Mutating a nanobody against a Caenorhabditis BMERB domain-containing protein

Target, the BMERB domain-containing protein: MSIDRGRSGTMERRQRLHDLVDLREELRDLQANLEHEELRFADAVKKRSSIMNRTDQEDSEDEDHFLESLRITEENIHSHRQKIMEIQGKIIDKKESILSLEILVKLEENR

Starting nanobody, numbered sequentially along its chain: QVQLQESGGGLVQAGGSLRLSCAASGNTDIIFSMGWYRQAPGKEREFVAAIGTGGSTDYADSVKGRFTISRDNAKNTVYLQMNSLKPEDTAVYYCASFAETYWGQGTQVTVSS

Backbone model:
Amino acid sequence: MSIDRGRSGTMERRQRLHDLVDLREELRDLQANLEHEELRFADAVKKRSSIMNRTDQEDSEDEDHFLESLRITEENIHSHRQKIMEIQGKIIDKKESILSLEILVKLEENR
Amino acid sequence: QVQLQESGGGLVQAGGSLRLSCAASGNTDIIFSMGWYRQAPGKEREFVAAIGTGGSTDYADSVKGRFTISRDNAKNTVYLQMNSLKPEDTAVYYCASFAETYWGQGTQVTVSS
């Protein structure tokens, strides 16, 4: 009875420690994905500013190209903003999962 | 949810330097990266500089080599060091989160000739 409980508790602890490693790796991957999207967002915002500051000599064909370029840039900004917010939410959820499991492991250490 | 507060603006002569600060408070767990923007009278707000989660930086061409963005994660604060200032740098400077979800109130920078 007590030997079986000891072996079961050791396997459960090993599984929880393995799960922590996996969760921390997933968090690191999410943080890298966030940085990637942030770089793309910054590029799009920089392009928007560049477009806005270069509108000096336009005929109607050049104006059509300007407006289309601005539209595409605004769509890219919106797309990257949505991705950034989605990844930020996933990071928060992952941190909560990690904290919950860390608390459980700590309680097992102190029993 | 998040509050951003700029400081460090003021009046400076051309060729001078200023250092702007942007302190974040509130739920800062969702603030991973920050940027600076500026708006001169009669002009559209434009990108100035950004610093990402991993510390990567980007700058508008007009300020590259003169301005430096940096971050102190312990203080949840981002800085903009502005050197070799020109009259055309005169603007209200805003800090914002990377996704432009949160904005500060702005700080005036005036560069006299």
């Amino acid at each position: 009875m007590s030997i079986d409980r000891g072996r079961s508790g050791t396997m459960e602890r090993r599984q929880r420690l393995h799960d922590l490693v996996d969760l921390r790796e997933e968090l690191r991957d999410l943080q890298a994905n966030l940085e990637h999207e942030e770089l793309r967002f910054a590029d799009a915002v920089k392009k928007r500013s560049s477009i806005m500051n270069r509108t000096d000599q336009e005929d109607s064909e050049d104006e059509d190209h300007f407006l289309e370029s601005l539209r595409i840039t605004e769509e890219n900004i919106h797309s990257h903003r949505q991705k950034i917010m989605e990844i930020q939410g996933k990071i928060i959820d992952k941190k909560e999962s990690i904290l919950s499991l860390e608390i459980l492991v700590k309680l097992e250490e102190n029993r | 949810q998040v509050q951003l507060q700029e400081s460090g603006g003021g009046l400076v002569q051309a060729g001078g330097s200023l250092r702007l600060s942007c302190a974040a408070s509130g739920n800062t767990d969702i603030i991973f990266s920050m940027g600076w923007y500026r708006q001169a009278p009669g002009k559209e707000r434009e990108f100035v500089a950004a610093i990402g989660t991993g510390g990567s930086t980007d700058y508008a061409d007009s300020v590259k080599g003169r301005f430096t963005i940096s971050r102190d994660n312990a203080k949840n604060t981002v800085y903009l060091q502005m050197n070799s200032l020109k009259p055309e740098d005169t603007a209200v400077y805003y800090c914002a989160s990377f996704a432009e979800t949160y904005w500060g109130q702005g700080t005036q920078v005036t560069v006299s000739s």

All structures and binding changes here were predicted by computer, not measured.

The first candidate carried D58→L in CDR2. D58 had formed a salt bridge with target K46 but also lay near target D43, a like charge. Flag on D58→L: possible affinity gain, making this the current lead. L58 packed against target A42, D43 and K46, and binder S56 added contacts with target E35 and L39. Better packing and relief from repulsion probably outweighed the lost salt bridge.

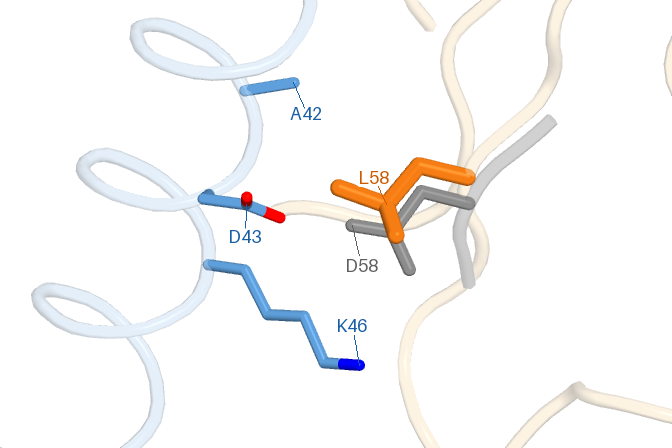
D58→L beside target A42, D43 and K46, with the old side chain gray, the new one orange and target residues blue. These views use one predicted model apiece and draw its polar contacts as dashes; the text goes by what most predictions agree on, which may be fewer bonds.

Next came S56→D with two CDR3 mutations, F98→V and A99→K. S56 had hydrogen-bonded to target E35, F98 had rested on target E38 and A42, and A99's backbone had bonded to target R81. Following these mutations, the binder was predicted to bind far less tightly, and the current lead stayed. No reliable binding arrangement emerged. Placing aspartate near E35 and lysine near R81 may have caused repulsion.

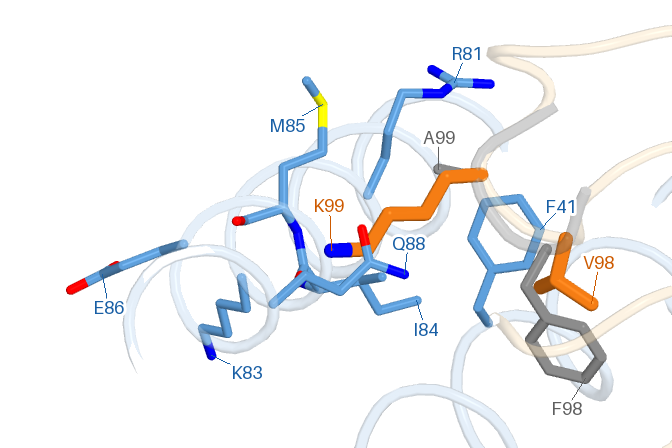
A99→K and F98→V laid onto the earlier pose, near target F41, R81, I84 and Q88.

F98→Q and A99→F replaced the same CDR3 pair, contacting target E38, A42 and R81. Computationally, this candidate bound comparably to the current lead and was set aside. Q98 found no stable partner, while F99 kept the backbone bond and packed against target E38, F41 and I84. The new ring may have compensated for the one removed.

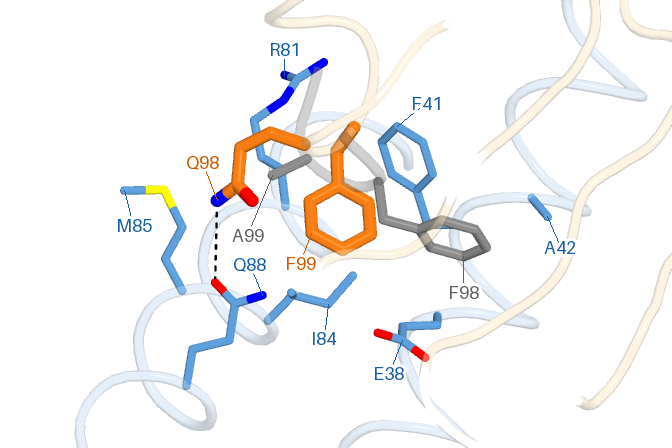
F98→Q and A99→F with target E38, F41, A42, R81 and I84.

Another candidate combined F98→L and A99→S with Y59→V in CDR2, where the backbone had hydrogen-bonded to target K46. The substitutions sharply reduced predicted affinity and were discarded. The complex could not be modelled with confidence, so contacts offered no explanation.

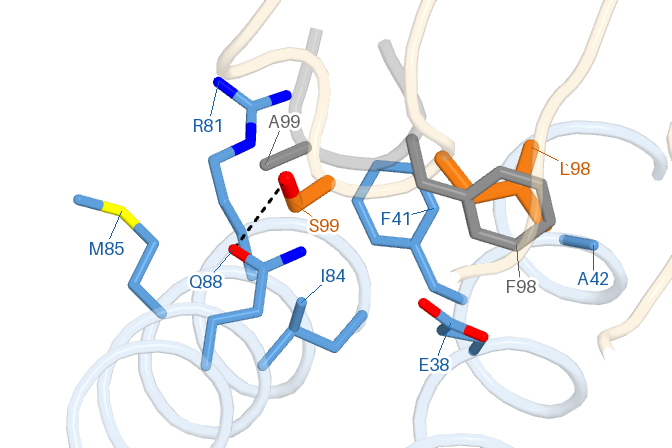
F98→L and A99→S near target E38, F41, A42 and R81.

F32→N, G54→K and A99→K touched all three loops. F32, in CDR1, had packed against target L34, Q88 and I91, G54 had grazed target E35, and A99 had bonded to target R81. Flag on this trio: possible large affinity loss, so it was dropped. The binder's placement was uncertain. Losing F32's hydrophobic contacts was one plausible cause among several.

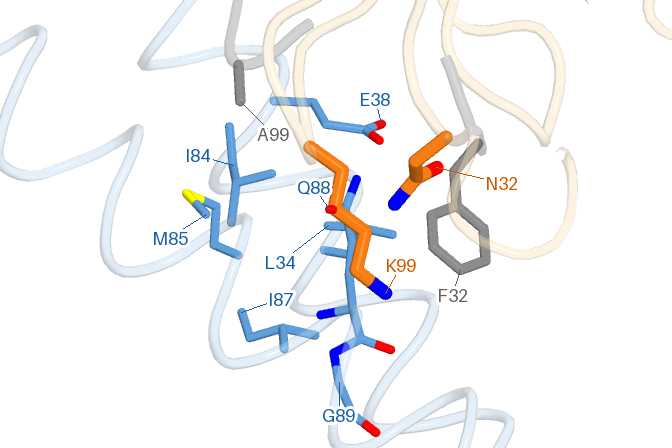
A99→K and F32→N laid onto the earlier pose, near target L34, E38, I84 and Q88.

F32→L, S33→Y and T53→N followed. Next to F32's contact patch, S33 in CDR1 and T53 in CDR2 had both hydrogen-bonded to target E38. With these mutations, the binder was expected to bind much less tightly, and none was kept. No dependable pose was found. Larger side chains may have crowded the space around E38.

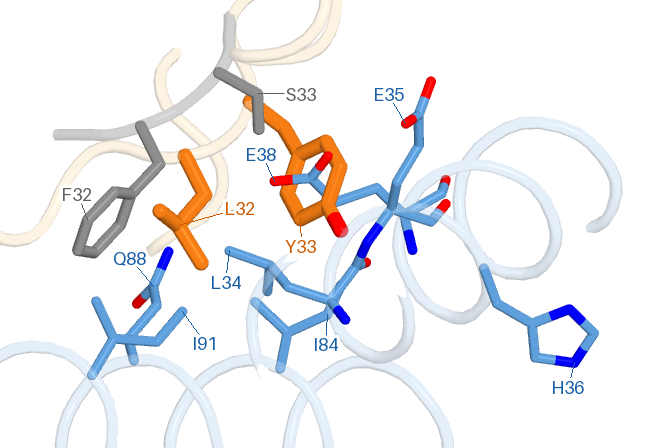
F32→L and S33→Y laid onto the earlier pose, near target L34, E38, Q88 and I91.

G54→R and L58→W enlarged two CDR2 residues, one brushing target E35 and the other lying against target A42, D43 and K46. Computationally, the candidate bound very unfavorably compared with the current lead and was rejected. Its docking was unresolved. Either bulky residue might have kept the loop from settling against the target helix.

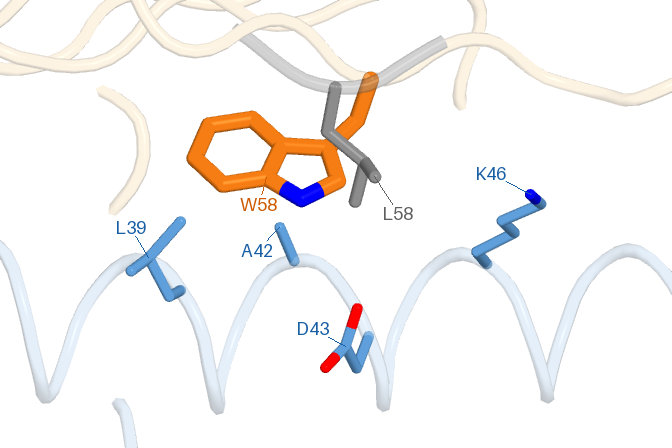
L58→W beside target L39, A42, D43 and K46.

G52→A in CDR2 was paired with F98→Q. G52 had only skimmed target E38, while F98 had packed on target E38 and A42. The pair enhanced predicted affinity and became the current lead. A52 reached target E35 and L39, and Q98 hydrogen-bonded to target Q88. The methyl group plausibly filled a small gap while the amide found a polar partner, though their contributions were not separated.

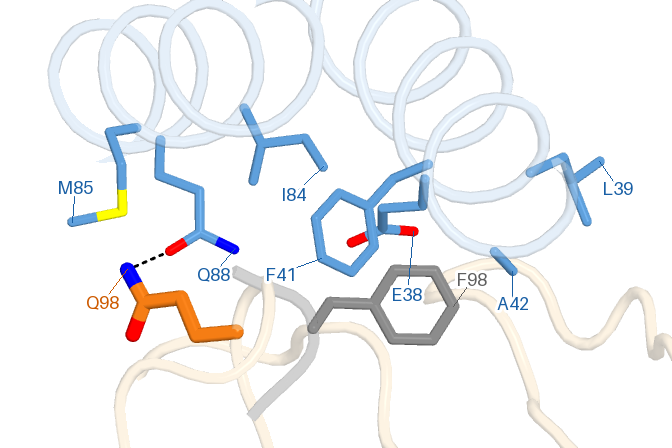
F98→Q among target E38, F41, A42 and Q88.

The next candidate added I30→S, S56→G and A99→F. I30, in CDR1, had touched target I92, S56 had contacted target E35 and L39, and A99 had sat against target F41, R81 and I84. Flag on these mutations: possible affinity gain, and all three were carried forward in the current lead. S30 made no lasting contact, and G56 retained just a backbone bond to E35. F99 covered F41, R81, I84 and also target M85, while Q98 gained a bond to target E38. Fuller coverage of this largely hydrophobic patch was a likely contributor.

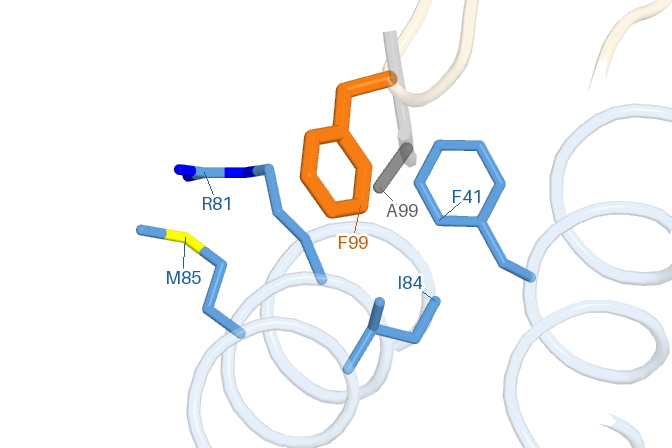
A99→F against target F41, R81, I84 and M85.

F99→R alone replaced the ring lying on target F41, R81, I84 and M85. Following F99→R, the binder was predicted to bind less tightly, so phenylalanine stayed. R99 hydrogen-bonded to target Q88 and R81's backbone partner role returned to position 99's main chain, but it lost F41, and Q98 lost target E38. A positive side chain beside R81 probably suited the patch less well than an aromatic ring.

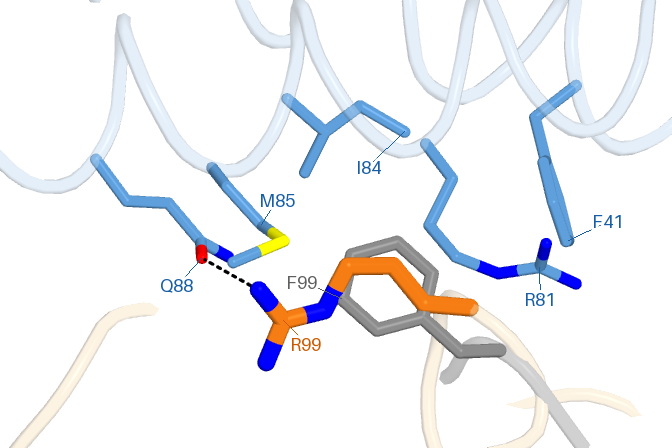
F99→R with target F41, R81, I84, M85 and Q88.

A52→G and F99→L trimmed the side chains touching target E38 and L39 and the patch around target F41. Computationally, this binder bound unfavorably compared with the current lead and was not kept. G52 made only glancing contacts, and L99 no longer reached target M85. Thinner packing at either site could explain the decline.

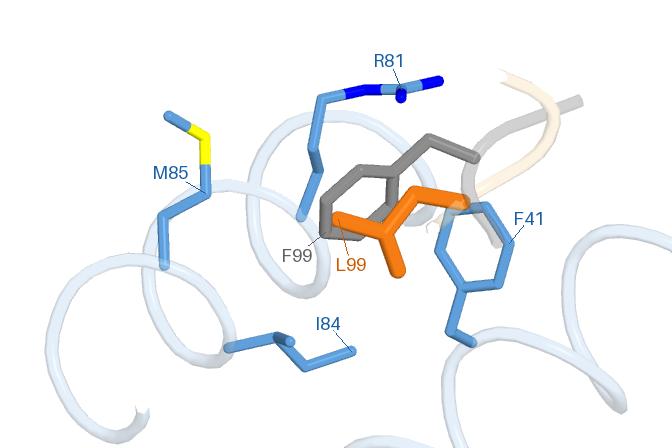
F99→L with target F41, R81, I84 and M85.

S33→R, T53→N and F99→Y came together. S33 now lay at the edge of target E38, T53 was hydrogen-bonded to it, and F99 covered the target's F41 patch. The substitutions greatly reduced predicted affinity and were dropped. No trustworthy pose resulted. As in the earlier candidate enlarging both 33 and 53, crowding near E38 was a possible cause.

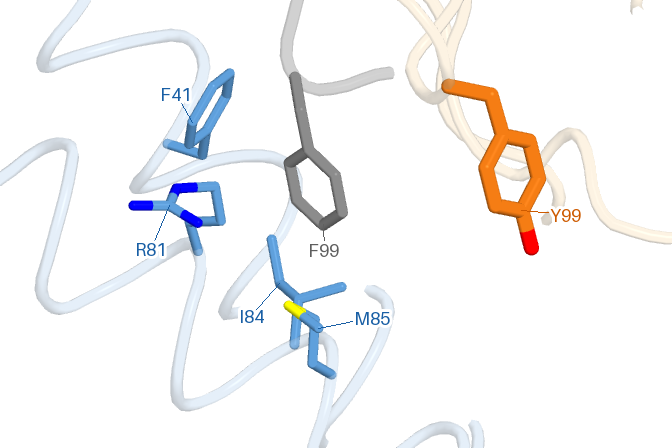
F99→Y laid onto the earlier pose, near target F41, R81, I84 and M85.

Y59→Q changed a residue that had met target K46 through its backbone. Flag on Y59→Q: possibly no effect on affinity, and the current lead stood. Q59 made the same bond, suggesting that the tyrosine ring contributed little.

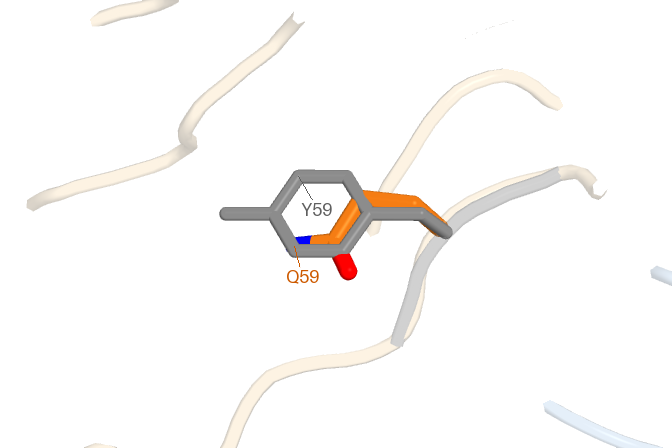
Y59→Q, with no target residue close enough to be drawn.

T53→V and L58→A were tried next. T53 had touched target L34 and bonded to target E38 through both backbone and side chain, while L58 had packed on target A42, D43 and K46. With both mutations, the binder was expected to bind far less tightly, and they were discarded. V53 kept the backbone bond but had no hydroxyl to offer E38. A58 scarcely reached A42, and Q98 lost its bonds to target E38 and Q88. Two CDR2 anchors had apparently weakened at once.

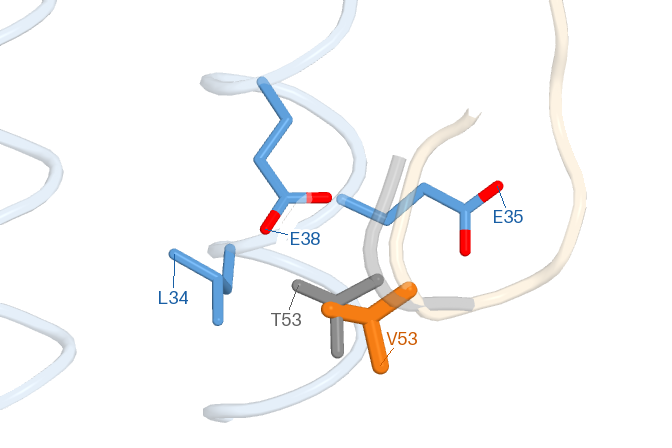
T53→V beside target L34, E35 and E38.

T53→S removed just a methyl group from that contact with target L34 and E38. Computationally, the candidate bound comparably to the current lead, which was retained. S53 lost L34 but preserved both bonds to E38, implying that the hydroxyl mattered more than the methyl.

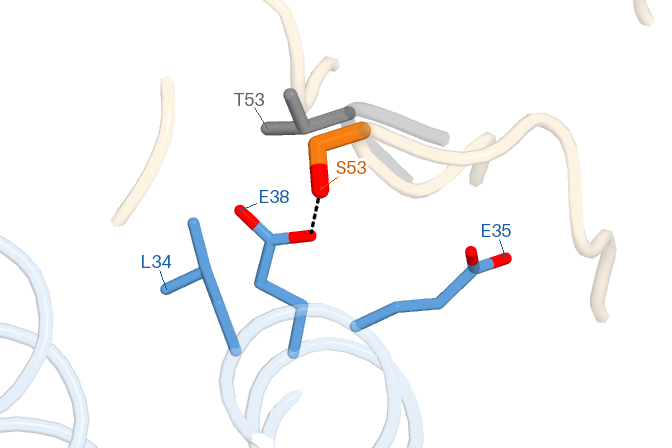
T53→S beside target L34, E35 and E38.

G56→N, L58→P and F99→L altered the backbone contact with target E35, the packing near target K46 and the ring on target F41. The substitutions reduced predicted affinity and were not adopted. N56 added contacts with target E35 and L39, but P58 lost target D43 and K46, L99 lost target F41 and M85, and Q98 lost both hydrogen bonds. Those losses seemed to outweigh the additions.

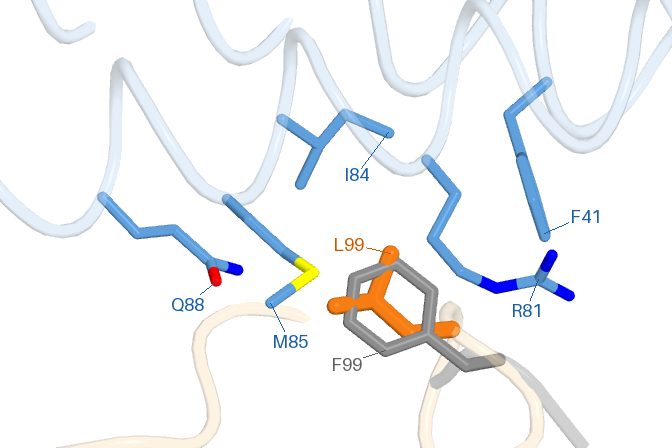
F99→L near target F41, R81, I84, M85 and Q88.

F32→A, G56→V and F99→S replaced residues that had contacted target Q88, E35 and the F41 patch, respectively. Flag on this set: possible large affinity loss, leaving the current lead in place. A32 had no consistent contact, V56 traded the E35 bond for packing on target L39, and S99 made only a backbone bond to target R81. Removing two aromatic rings probably cost too much packing.

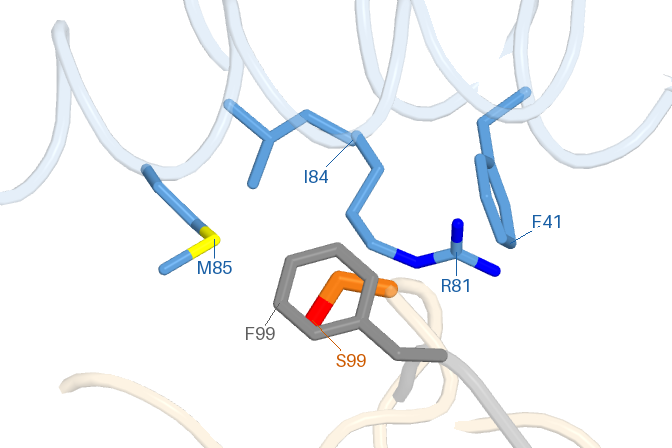
F99→S with target F41, R81, I84 and M85.

T53→D and F99→Y changed the hydroxyl bonded to target E38 and the ring covering target F41, R81, I84 and M85. Following these mutations, the binder was predicted to bind less tightly, and neither was kept. D53 held only the backbone bond and brought a like charge toward E38. Y99 hydrogen-bonded to target E38 and Q88, while Q98 lost those same partners. Repulsion and competition for hydrogen bonds may both have contributed.

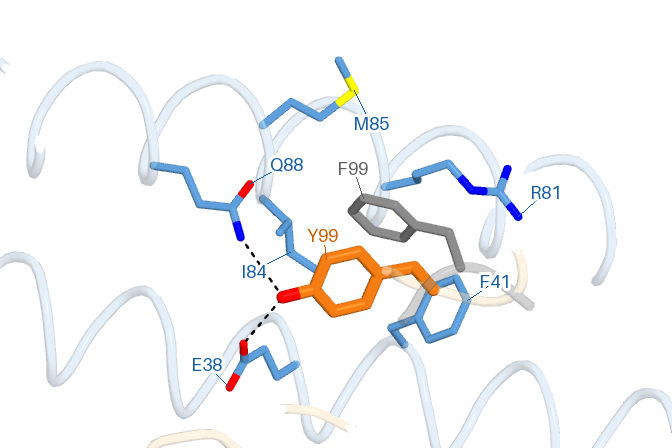
F99→Y with target E38, F41, R81, I84, M85 and Q88.

The best design overall carried I30→S, G52→A, S56→G, D58→L, F98→Q and A99→F. It had a confidently modelled interface and was predicted to bind far better than the starting nanobody.

Final sequence: QVQLQESGGGLVQAGGSLRLSCAASGNTDSIFSMGWYRQAPGKEREFVAAIATGGGTLYADSVKGRFTISRDNAKNTVYLQMNSLKPEDTAVYYCASQFETYWGQGTQVTVSS

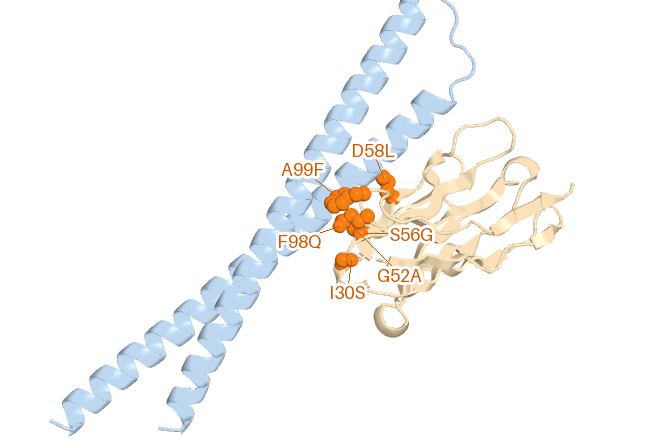
The final complex, with the target pale blue, the binder pale orange and side chains that differ from the start as orange spheres.

Against this helical surface, the predictions favored leucine over aspartate at binder position 58, facing target A42, D43 and K46, and phenylalanine at 99, covering target F41, R81, I84 and M85. Target E38 appeared to want a small hydroxyl residue at 53, either threonine or serine. Alanine at 52 beside target L39 and glutamine at 98, bonding to target E38 and Q88, were favored as a pair. Binder G54, G56 and Y59 contributed through their backbones, and 59 tolerated glutamine. Binder F32 rested on target Q88. Further support came from positions never mutated: framework Y37 and F47 on target V45, framework E44 on target M52, and salt bridges from binder D61 to target K46 and binder E100 to target R48.

The predictions disfavored arginine at 99. With less certainty, because the mutations came in groups, they also argued against acidic residues facing target E35 or E38, bulky residues at 33 or 54, tryptophan, proline or alanine at 58, and loss of the rings at 32 and 99.